The target is an uncharacterized 12.7 kDa protein encoded in the lys 3' region of Haemophilus phage HP1. The site is a largely helical surface where acidic side chains lie beside leucines, and the binder is an antibody Fv. All structures and shifts in binding described here come from computation, not measurement.

Target sequence: MEKLYLDLLITGEDITLDSGNQPLICDNRISIAQDIKHAILESGLATQLIAERSRILRRDIILQMVLLVEEDVRLIPGTVSISEERLGQLFITAETYEFGRLDELELRLNE

Starting binder: VH: QVQLVQSGAEVKKPGSSVKVSCKASGGTFTSRPFHWVRQAPGQGLEWIGRIWPISDVTNYNQKFKGRATITADKSTSTAYMELSSLRSEDTAVYYCARELNIRVRAFAYWGQGTLVTVSS VL: QIQLTQSPSSLSASVGDRVTITCSASSSINLIYWYQQKPGKAPKAWIYYTSNLQSGVPSRFSGSGSGTDYTLTISSLQPEDFATYYCQQYSYDSVTFGGGTKVEIK

Here is the predicted structure of the unmutated complex.
């Protein structure tokens, strides 16, 4: 989990990796997507999901992830969707007020 | 307008426990954690730990692991921090704090502080 | 767990001076935050993500750095800047504060 968190901090056009003379860190689809992934990891819900074997309880944890993500005021309410295609492989979609629909986010918890 | 109101000052004897409360108000729906930070007289800031109310997941500064217990009651929007086996060096102002939002994560909201005095 | 070392622990300077405070991390980090605290009051968030000023923070404050070495600079010290400044890092499962730098006006 810590390794996945650190890898997310250093990949892509992440504003957390741009340490140059950038006086403002602007919201964009990439920064919002990273914030979503970080929140899921920091909250411990991803760890709970990995440890949970009950199909019903896994669905409850995923619902908690949706509720967590939907508190982000940059997102249009009701547009957050999280699905588990395979055990530990999550796909997240959402729409933003300012930047349109996010590209589908993949979170691989078993890697 | 997130506001954090903490319980009042306490005087405790060594070996006892203290439980400090932090009630959040201001009408924000936030999944961000409650943090606990202390400051001994004339000293710097020391993070004790945090709780995510949505998951009940806690993380502790290793220094306090085994003595600190952080809990939350979502129905009353209140977080608690309990510190056991008190010593004189635990005399400090105890703060609860919350992050501005998911993006910034700076501790923007602080309670007024709770002075805990541990003396014989 | 990452440790933050602030330098100096205290300093005295005159109004109008340029003041630089450093924060060194025990290992490389990506995110640094700064707080201002006046005596008897809770800390205030001051700078986030290394270089971004919180709302209401005067433009004479700036932050910079990368890796293990970060700075807060006050370009022209004012009487209201008399305070203690703390750096902070926020990791996956922990938060660490620096020891603080007390700024006193001569």
């Amino acid at each position: 989990m810590e390794k996945l968190y650190l890898d997310l901090l250093i990949t892509g056009e992440d504003i957390t990796l741009d340490s140059g003379n950038q006086p403002l860190i602007c919201d964009n689809r990439i920064s919002i997507a990273q914030d979503i992934k970080h929140a899921i990891l920091e909250s411990g819900l991803a760890t709970q999901l990995i440890a949970e074997r009950s199909r019903i309880l896994r669905r409850d944890i995923i619902l908690q992830m949706v509720l967590l993500v939907e508190e982000d005021v940059r997102l249009i309410p009701g547009t957050v969707s999280i699905s588990e295609e395979r055990l530990g492989q999550l796909f997240i979609t959402a729409e933003t007020y300012e930047f349109g629909r996010l590209d589908e986010l993949e979170l691989r918890l078993n890697e | 307008q997130v506001q954090l109101v903490q319980s009042g000052a306490e005087v405790k004897k060594p070996g006892s426990s203290v439980k400090v409360s932090c009630k959040a108000s201001g009408g924000t729906f936030t999944s961000r954690p409650f943090h606990w930070v202390r400051q001994a007289p004339g000293q710097g800031l020391e993070w004790i730990g945090r709780i995510w109310p949505i998951s009940d997941v806690t993380n502790y500064n290793q220094k306090f692991k085994g003595r600190a217990t952080i809990t939350a009651d979502k129905s009353t929007s209140t977080a608690y921090m309990e510190l056991s086996s008190l010593r004189s060096e635990d005399t400090a102002v105890y703060y609860c704090a919350r992050e501005l939002n998911i993006r910034v994560r700076a501790f923007a909201y602080w309670g007024q502080g709770t002075l805990v005095t541990v003396s014989s | 767990q990452i440790q933050l070392t602030q330098s100096p622990s205290s300093l005295s300077a005159s109004v109008g001076d340029r003041v630089t405070i450093t924060c060194s991390a025990s290992s490389s980090i990506n995110l640094i935050y700064w707080y201002q605290q006046k005596p008897g009051k809770a800390p205030k968030a001051w700078i986030y993500y290394t270089s971004n000023l919180q709302s209401g923070v005067p433009s004479r404050f700036s932050g910079s750095g990368s890796g293990t070495d970060y700075t807060l600079t006050i370009s022209s010290l004012q009487p209201e800047d008399f305070a203690t400044y703390y750096c902070q890092q926020y990791s996956y499962d922990s938060v660490t504060f620096g020891g603080g730098t007390k700024v006193e006006i001569k």

Numbering is sequential along each chain, and binder residues are marked VH or VL. Initially, VH Trp52 lies against target Glu42, Ser43 and Leu68, while VH Arg32 and VH Arg105 form salt bridges with that same glutamate. Each candidate is built on and compared with the reference, the best design so far.

Predicted affinity with asparagine in place of VH Arg50, histidine in place of VH Trp52 and lysine in place of VH Arg105 stands far below that of the reference. All three original residues sit near target Glu42, but no reliable pose emerges to show which change matters.

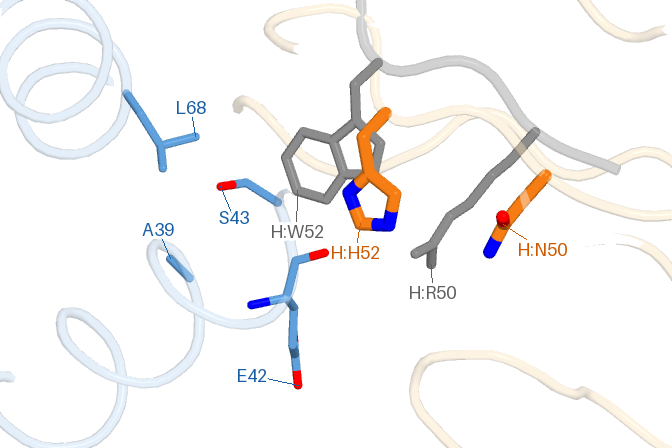
VH His52 and Asn50 appear in orange, the old side chains in gray, and target Ala39, Glu42, Ser43 and Leu68 in blue. Only one of the repeated predictions is pictured each time, with dashes for its possible hydrogen bonds; the description keeps to bonds found in a majority of the models.

With histidine in place of VH Arg50 alone, modelled binding is probably worse. The arginine only grazes target Glu42, and histidine makes no lasting contact. Neighbouring VH residues lose packing against target Ser43, Leu67 and Leu68, so the arginine may help position their loop.

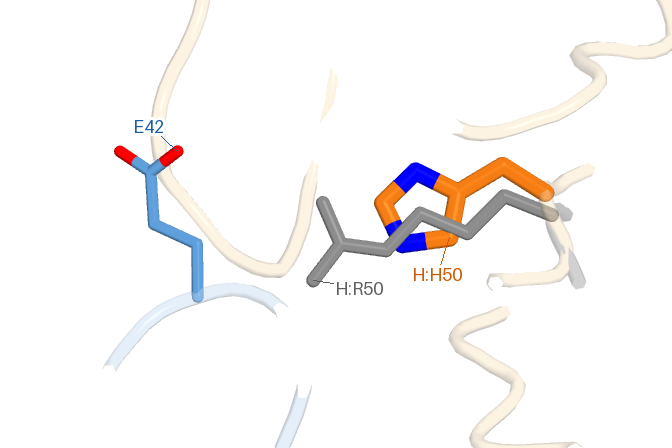
Histidine in place of VH Arg50 is shown with target Glu42.

The next candidate takes tyrosine in place of VH Arg103, asparagine in place of VH Arg105 and glutamine in place of VL Asn30, and its computed affinity falls steeply. Losing the arginines' salt bridges to target Asp27 and Glu42 is a plausible cause, though the new pose is too uncertain to interpret.

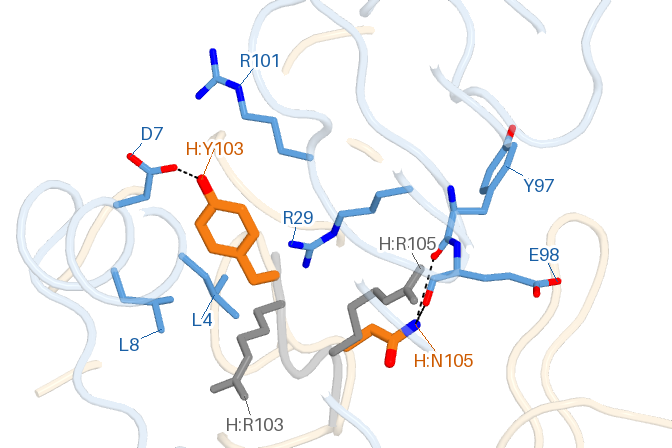
VH Tyr103 and Asn105, with the old binder superposed, appear with target Asp7, Arg29, Tyr97 and Glu98.

A candidate with asparagine in place of VH Val57, glycine in place of VL Leu31 and valine in place of VL Ile32, modelled in complex, seems about equal to the reference. The asparagine hydrogen-bonds to the backbone of target Glu42, but the pose shifts and VH Arg32 loses its salt bridge there. Gains and losses may cancel, and the starting design stays.

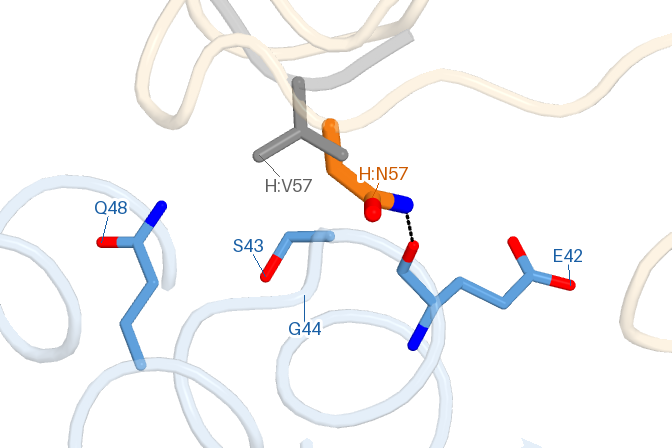
Asparagine in place of VH Val57 is shown with target Glu42, Ser43, Gly44 and Gln48.

Asparagine in place of both VH Phe29 and VH Trp52, with lysine in place of VH Arg103, has the predicted consequence of greatly weakened binding. No dependable pose is found. A small amide presumably cannot cover the surface that the indole ring does, although that change is not isolated.

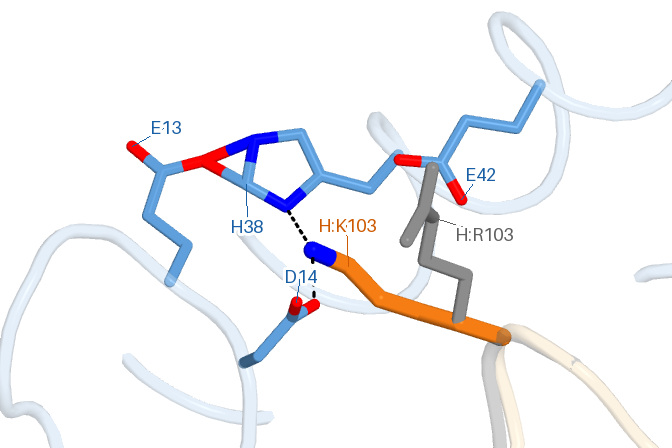
VH Lys103, with the old binder superposed, appears with target Glu13, Asp14, His38 and Glu42.

In computed binding, the candidate with isoleucine in place of VH Thr30, threonine in place of VH Ser31 and phenylalanine in place of VL Tyr92 is slightly improved. Threonine keeps a hydrogen bond to target Glu71 and, with its extra methyl group, meets Leu68. Phenylalanine leaves the target's N-terminus and rests on Leu41 and Glu42, while isoleucine makes no steady contact. As the pose shifts, VH Arg50 takes over from VH Arg32 in pairing with target Glu42. Credit cannot be divided, and all three changes enter the reference.

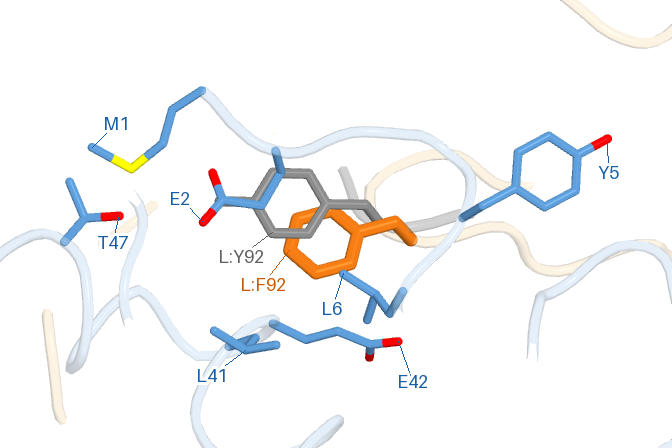
Phenylalanine in place of VL Tyr92 is shown with target Met1, Glu2, Tyr5, Leu41 and Glu42.

Expected affinity with arginine in place of VH Thr31, glutamate in place of VH Arg50 and histidine in place of VH Trp52 stands far below that of the reference. The binder docks differently, with the histidine against target Arg101. In the old pose, the glutamate would face target Glu42, and repulsion may contribute.

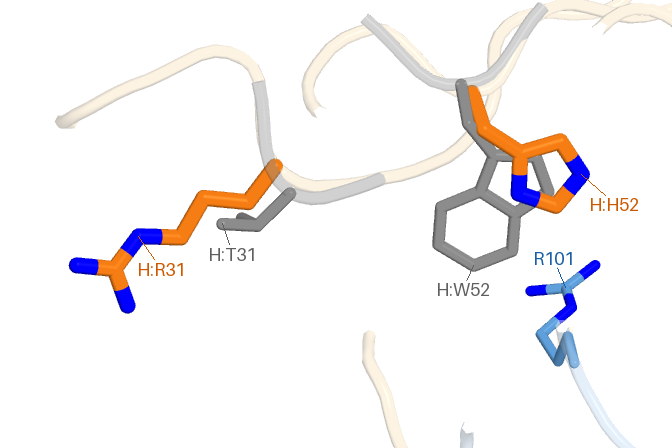
VH His52 and Arg31, with the old binder superposed, appear with target Arg101.

With isoleucine in place of VH Ala106, glycine in place of VL Leu31 and tyrosine in place of VL Phe92, predicted binding is worse. The tyrosine hydrogen-bonds to the backbone of target Leu41 and touches Leu6, Ile10 and Glu42, while the other two make no stable contact. These contacts do not explain the decline.

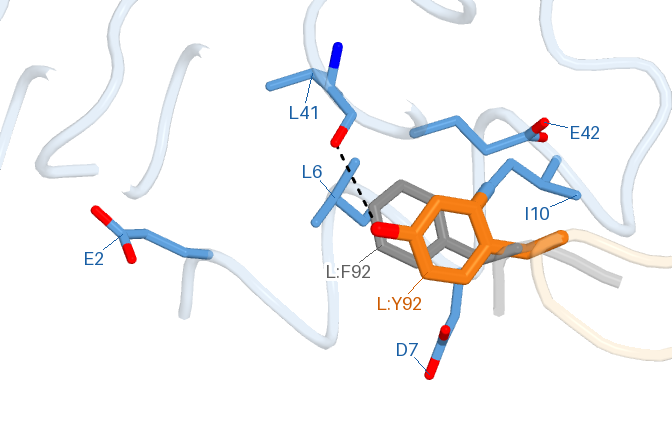
Tyrosine in place of VL Phe92 is shown with target Leu6, Ile10, Leu41 and Glu42.

The binder next receives asparagine in place of VH Trp52, lysine in place of VH Arg103 and glutamate in place of VL Ser28, and its modelled affinity falls sharply. The pose is unreliable. The serine has no steady contact to lose, so suspicion rests mainly on the VH changes.

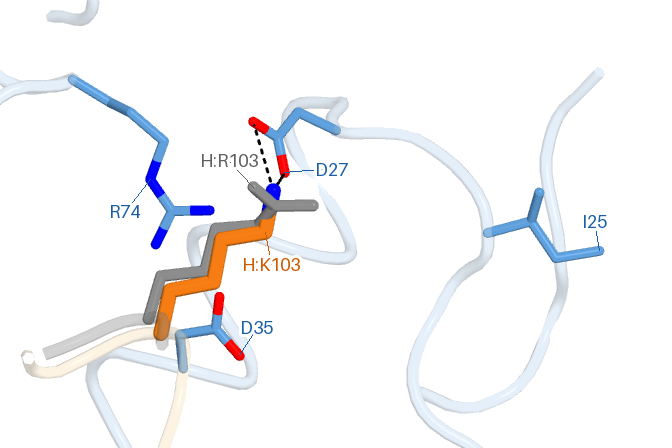
Lysine in place of VH Arg103 is shown with target Ile25, Asp27, Asp35 and Arg74.

A candidate with leucine in place of VH Ser55, histidine in place of VL Asn30 and isoleucine in place of VL Phe92, modelled with the target, seems a far weaker binder. It finds no trustworthy pose. Leucine cannot reproduce the serine's hydrogen bond to the backbone of target Ser43, and the aromatic ring against target Leu41 is gone; either loss could matter.

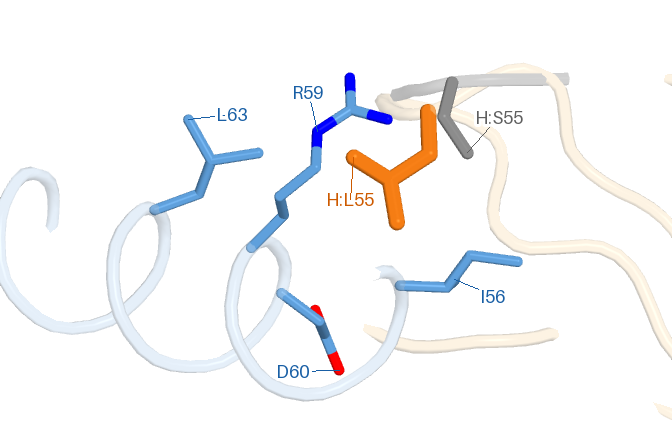
VH Leu55, with the old binder superposed, appears with target Ile56, Arg59, Asp60 and Leu63.

The predicted consequence of asparagine in place of VH Val57, now alone, is strengthened binding. Valine touches only target Gly44, whereas asparagine also meets Ser43 and hydrogen-bonds to the Glu42 backbone. An amide appears to suit this exposed main chain. VH Arg105 also gains a hydrogen bond to target His38, and the candidate becomes the reference.

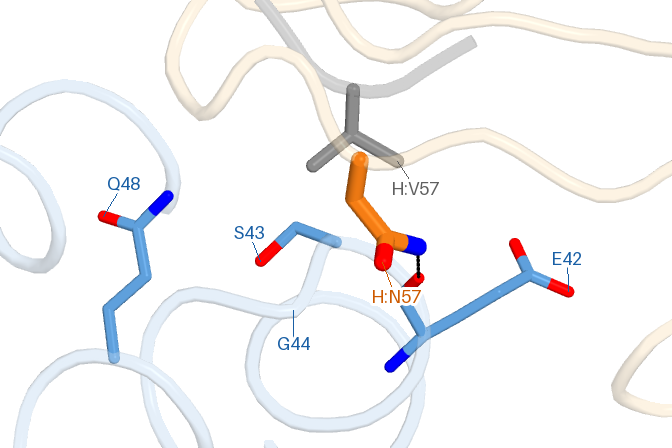
Asparagine in place of VH Val57 is drawn beside target Glu42, Ser43, Gly44 and Gln48.

In computed binding, the candidate with tyrosine in place of VH Arg32, arginine in place of VH Trp52 and leucine in place of VL Asn52 is severely impaired. It gives up an arginine now paired with target Glu71, the central indole and an asparagine touching target Leu24. Without a credible pose, their roles remain unresolved.

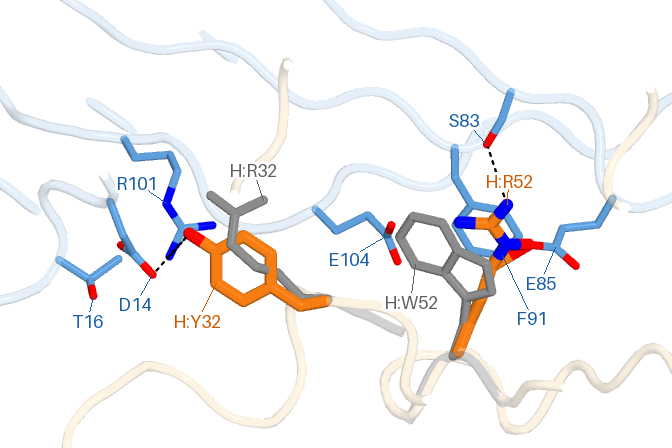
VH Arg52 and Tyr32, with the old binder superposed, appear with target Asp14, Glu85, Phe91 and Glu104.

Predicted affinity with arginine in place of VH Ile102, lysine in place of VH Arg103 and aspartate in place of VL Asn30 stands above that of the reference. Like isoleucine, the arginine lies against target Ala39 and Asp72, but it adds a salt bridge to Glu71 and a hydrogen bond to the Leu68 backbone. The lysine still touches target Arg74, without the close approach of like charges or the salt bridge to Asp27. The aspartate makes no lasting contact. Better charge matching is a likely explanation, and all three changes are kept.

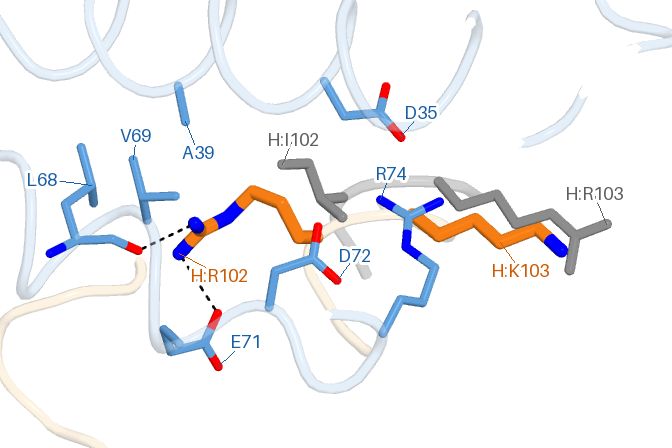
VH Arg102 and Lys103 are shown with target Asp35, Ala39, Leu68, Glu71, Asp72 and Arg74.

With glutamate in place of VH Trp52, asparagine in place of VH Ser55 and tryptophan in place of VH Lys103, expected binding is much worse. No pose is convincing. One possible cause is the exchange of a broad ring for a negative charge beside target Glu42.

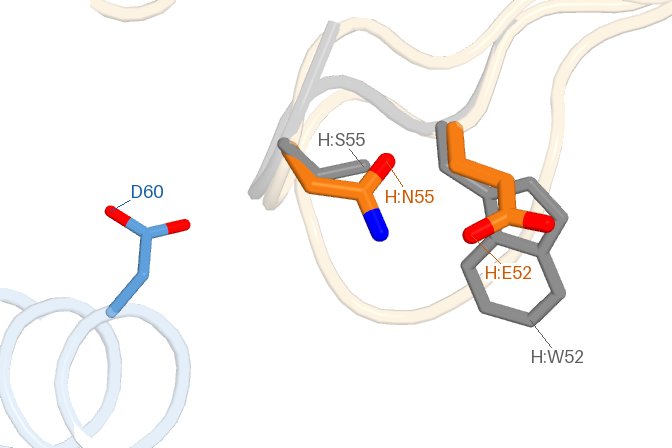
VH Asn55 and Glu52, with the old binder superposed, appear with target Asp60.

When the binder takes tyrosine in place of VH Asn57, its computed affinity holds roughly steady. Tyrosine keeps the packing against target Ser43 and Gly44 but loses the hydrogen bond to the Glu42 backbone. VH Trp52 gains one to that backbone, perhaps compensating. The reference retains asparagine.

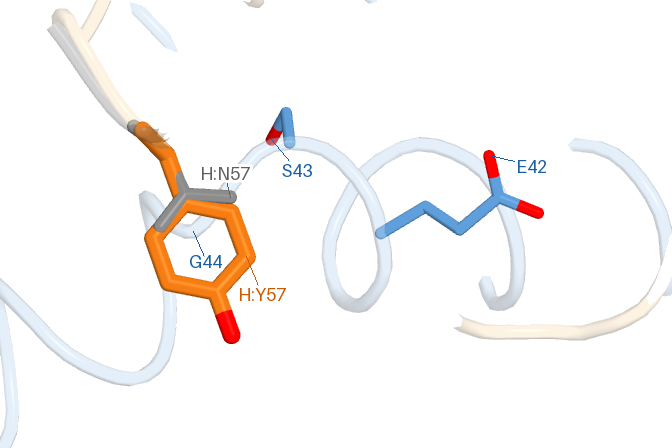
Tyrosine in place of VH Asn57 is shown with target Glu42, Ser43 and Gly44.

The best design carries VH Ile30, Thr31, Asn57, Arg102 and Lys103, together with VL Asp30 and Phe92. Its interface is modelled with confidence, and it is predicted to bind far better than the start.

Final binder: VH: QVQLVQSGAEVKKPGSSVKVSCKASGGTFITRPFHWVRQAPGQGLEWIGRIWPISDNTNYNQKFKGRATITADKSTSTAYMELSSLRSEDTAVYYCARELNRKVRAFAYWGQGTLVTVSS VL: QIQLTQSPSSLSASVGDRVTITCSASSSIDLIYWYQQKPGKAPKAWIYYTSNLQSGVPSRFSGSGSGTDYTLTISSLQPEDFATYYCQQYSFDSVTFGGGTKVEIK

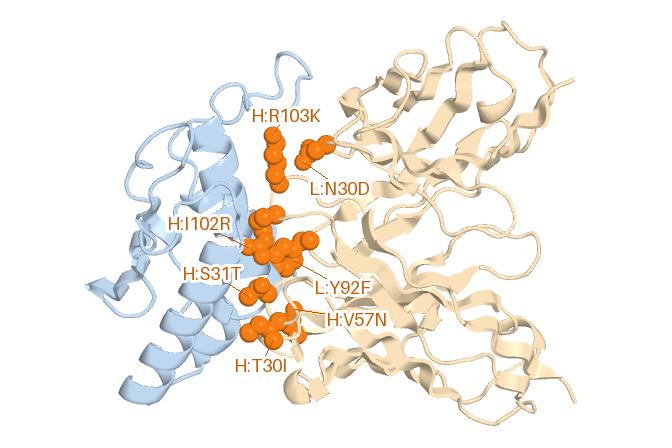
The whole complex shows the target in pale blue, the binder in pale orange and the changed side chains as orange spheres.

The predictions favor a binder that meets this target's glutamates with positive charge: VH Arg50 and Arg105 at target Glu42, and VH Arg32 and Arg102 at target Glu71. Nonpolar packing accompanies these pairs, with VH Trp52 and Thr31 against target Leu68, VH Ile54 against target Leu45, and VL Phe92 against target Leu41. The target backbone around Ser43 appears to suit a small hydroxyl at VH position 55, and asparagine or tyrosine more than valine at VH position 57.

The predictions argue against replacing VH Trp52, since every candidate lacking it fares far worse, although each also carries other changes. Removing the arginines around target Glu42, or adding acidic residues there, looks similarly risky. A change that appears in an unsuccessful combination may still deserve another test, as VH Asn57 and Lys103 both end up in the best design.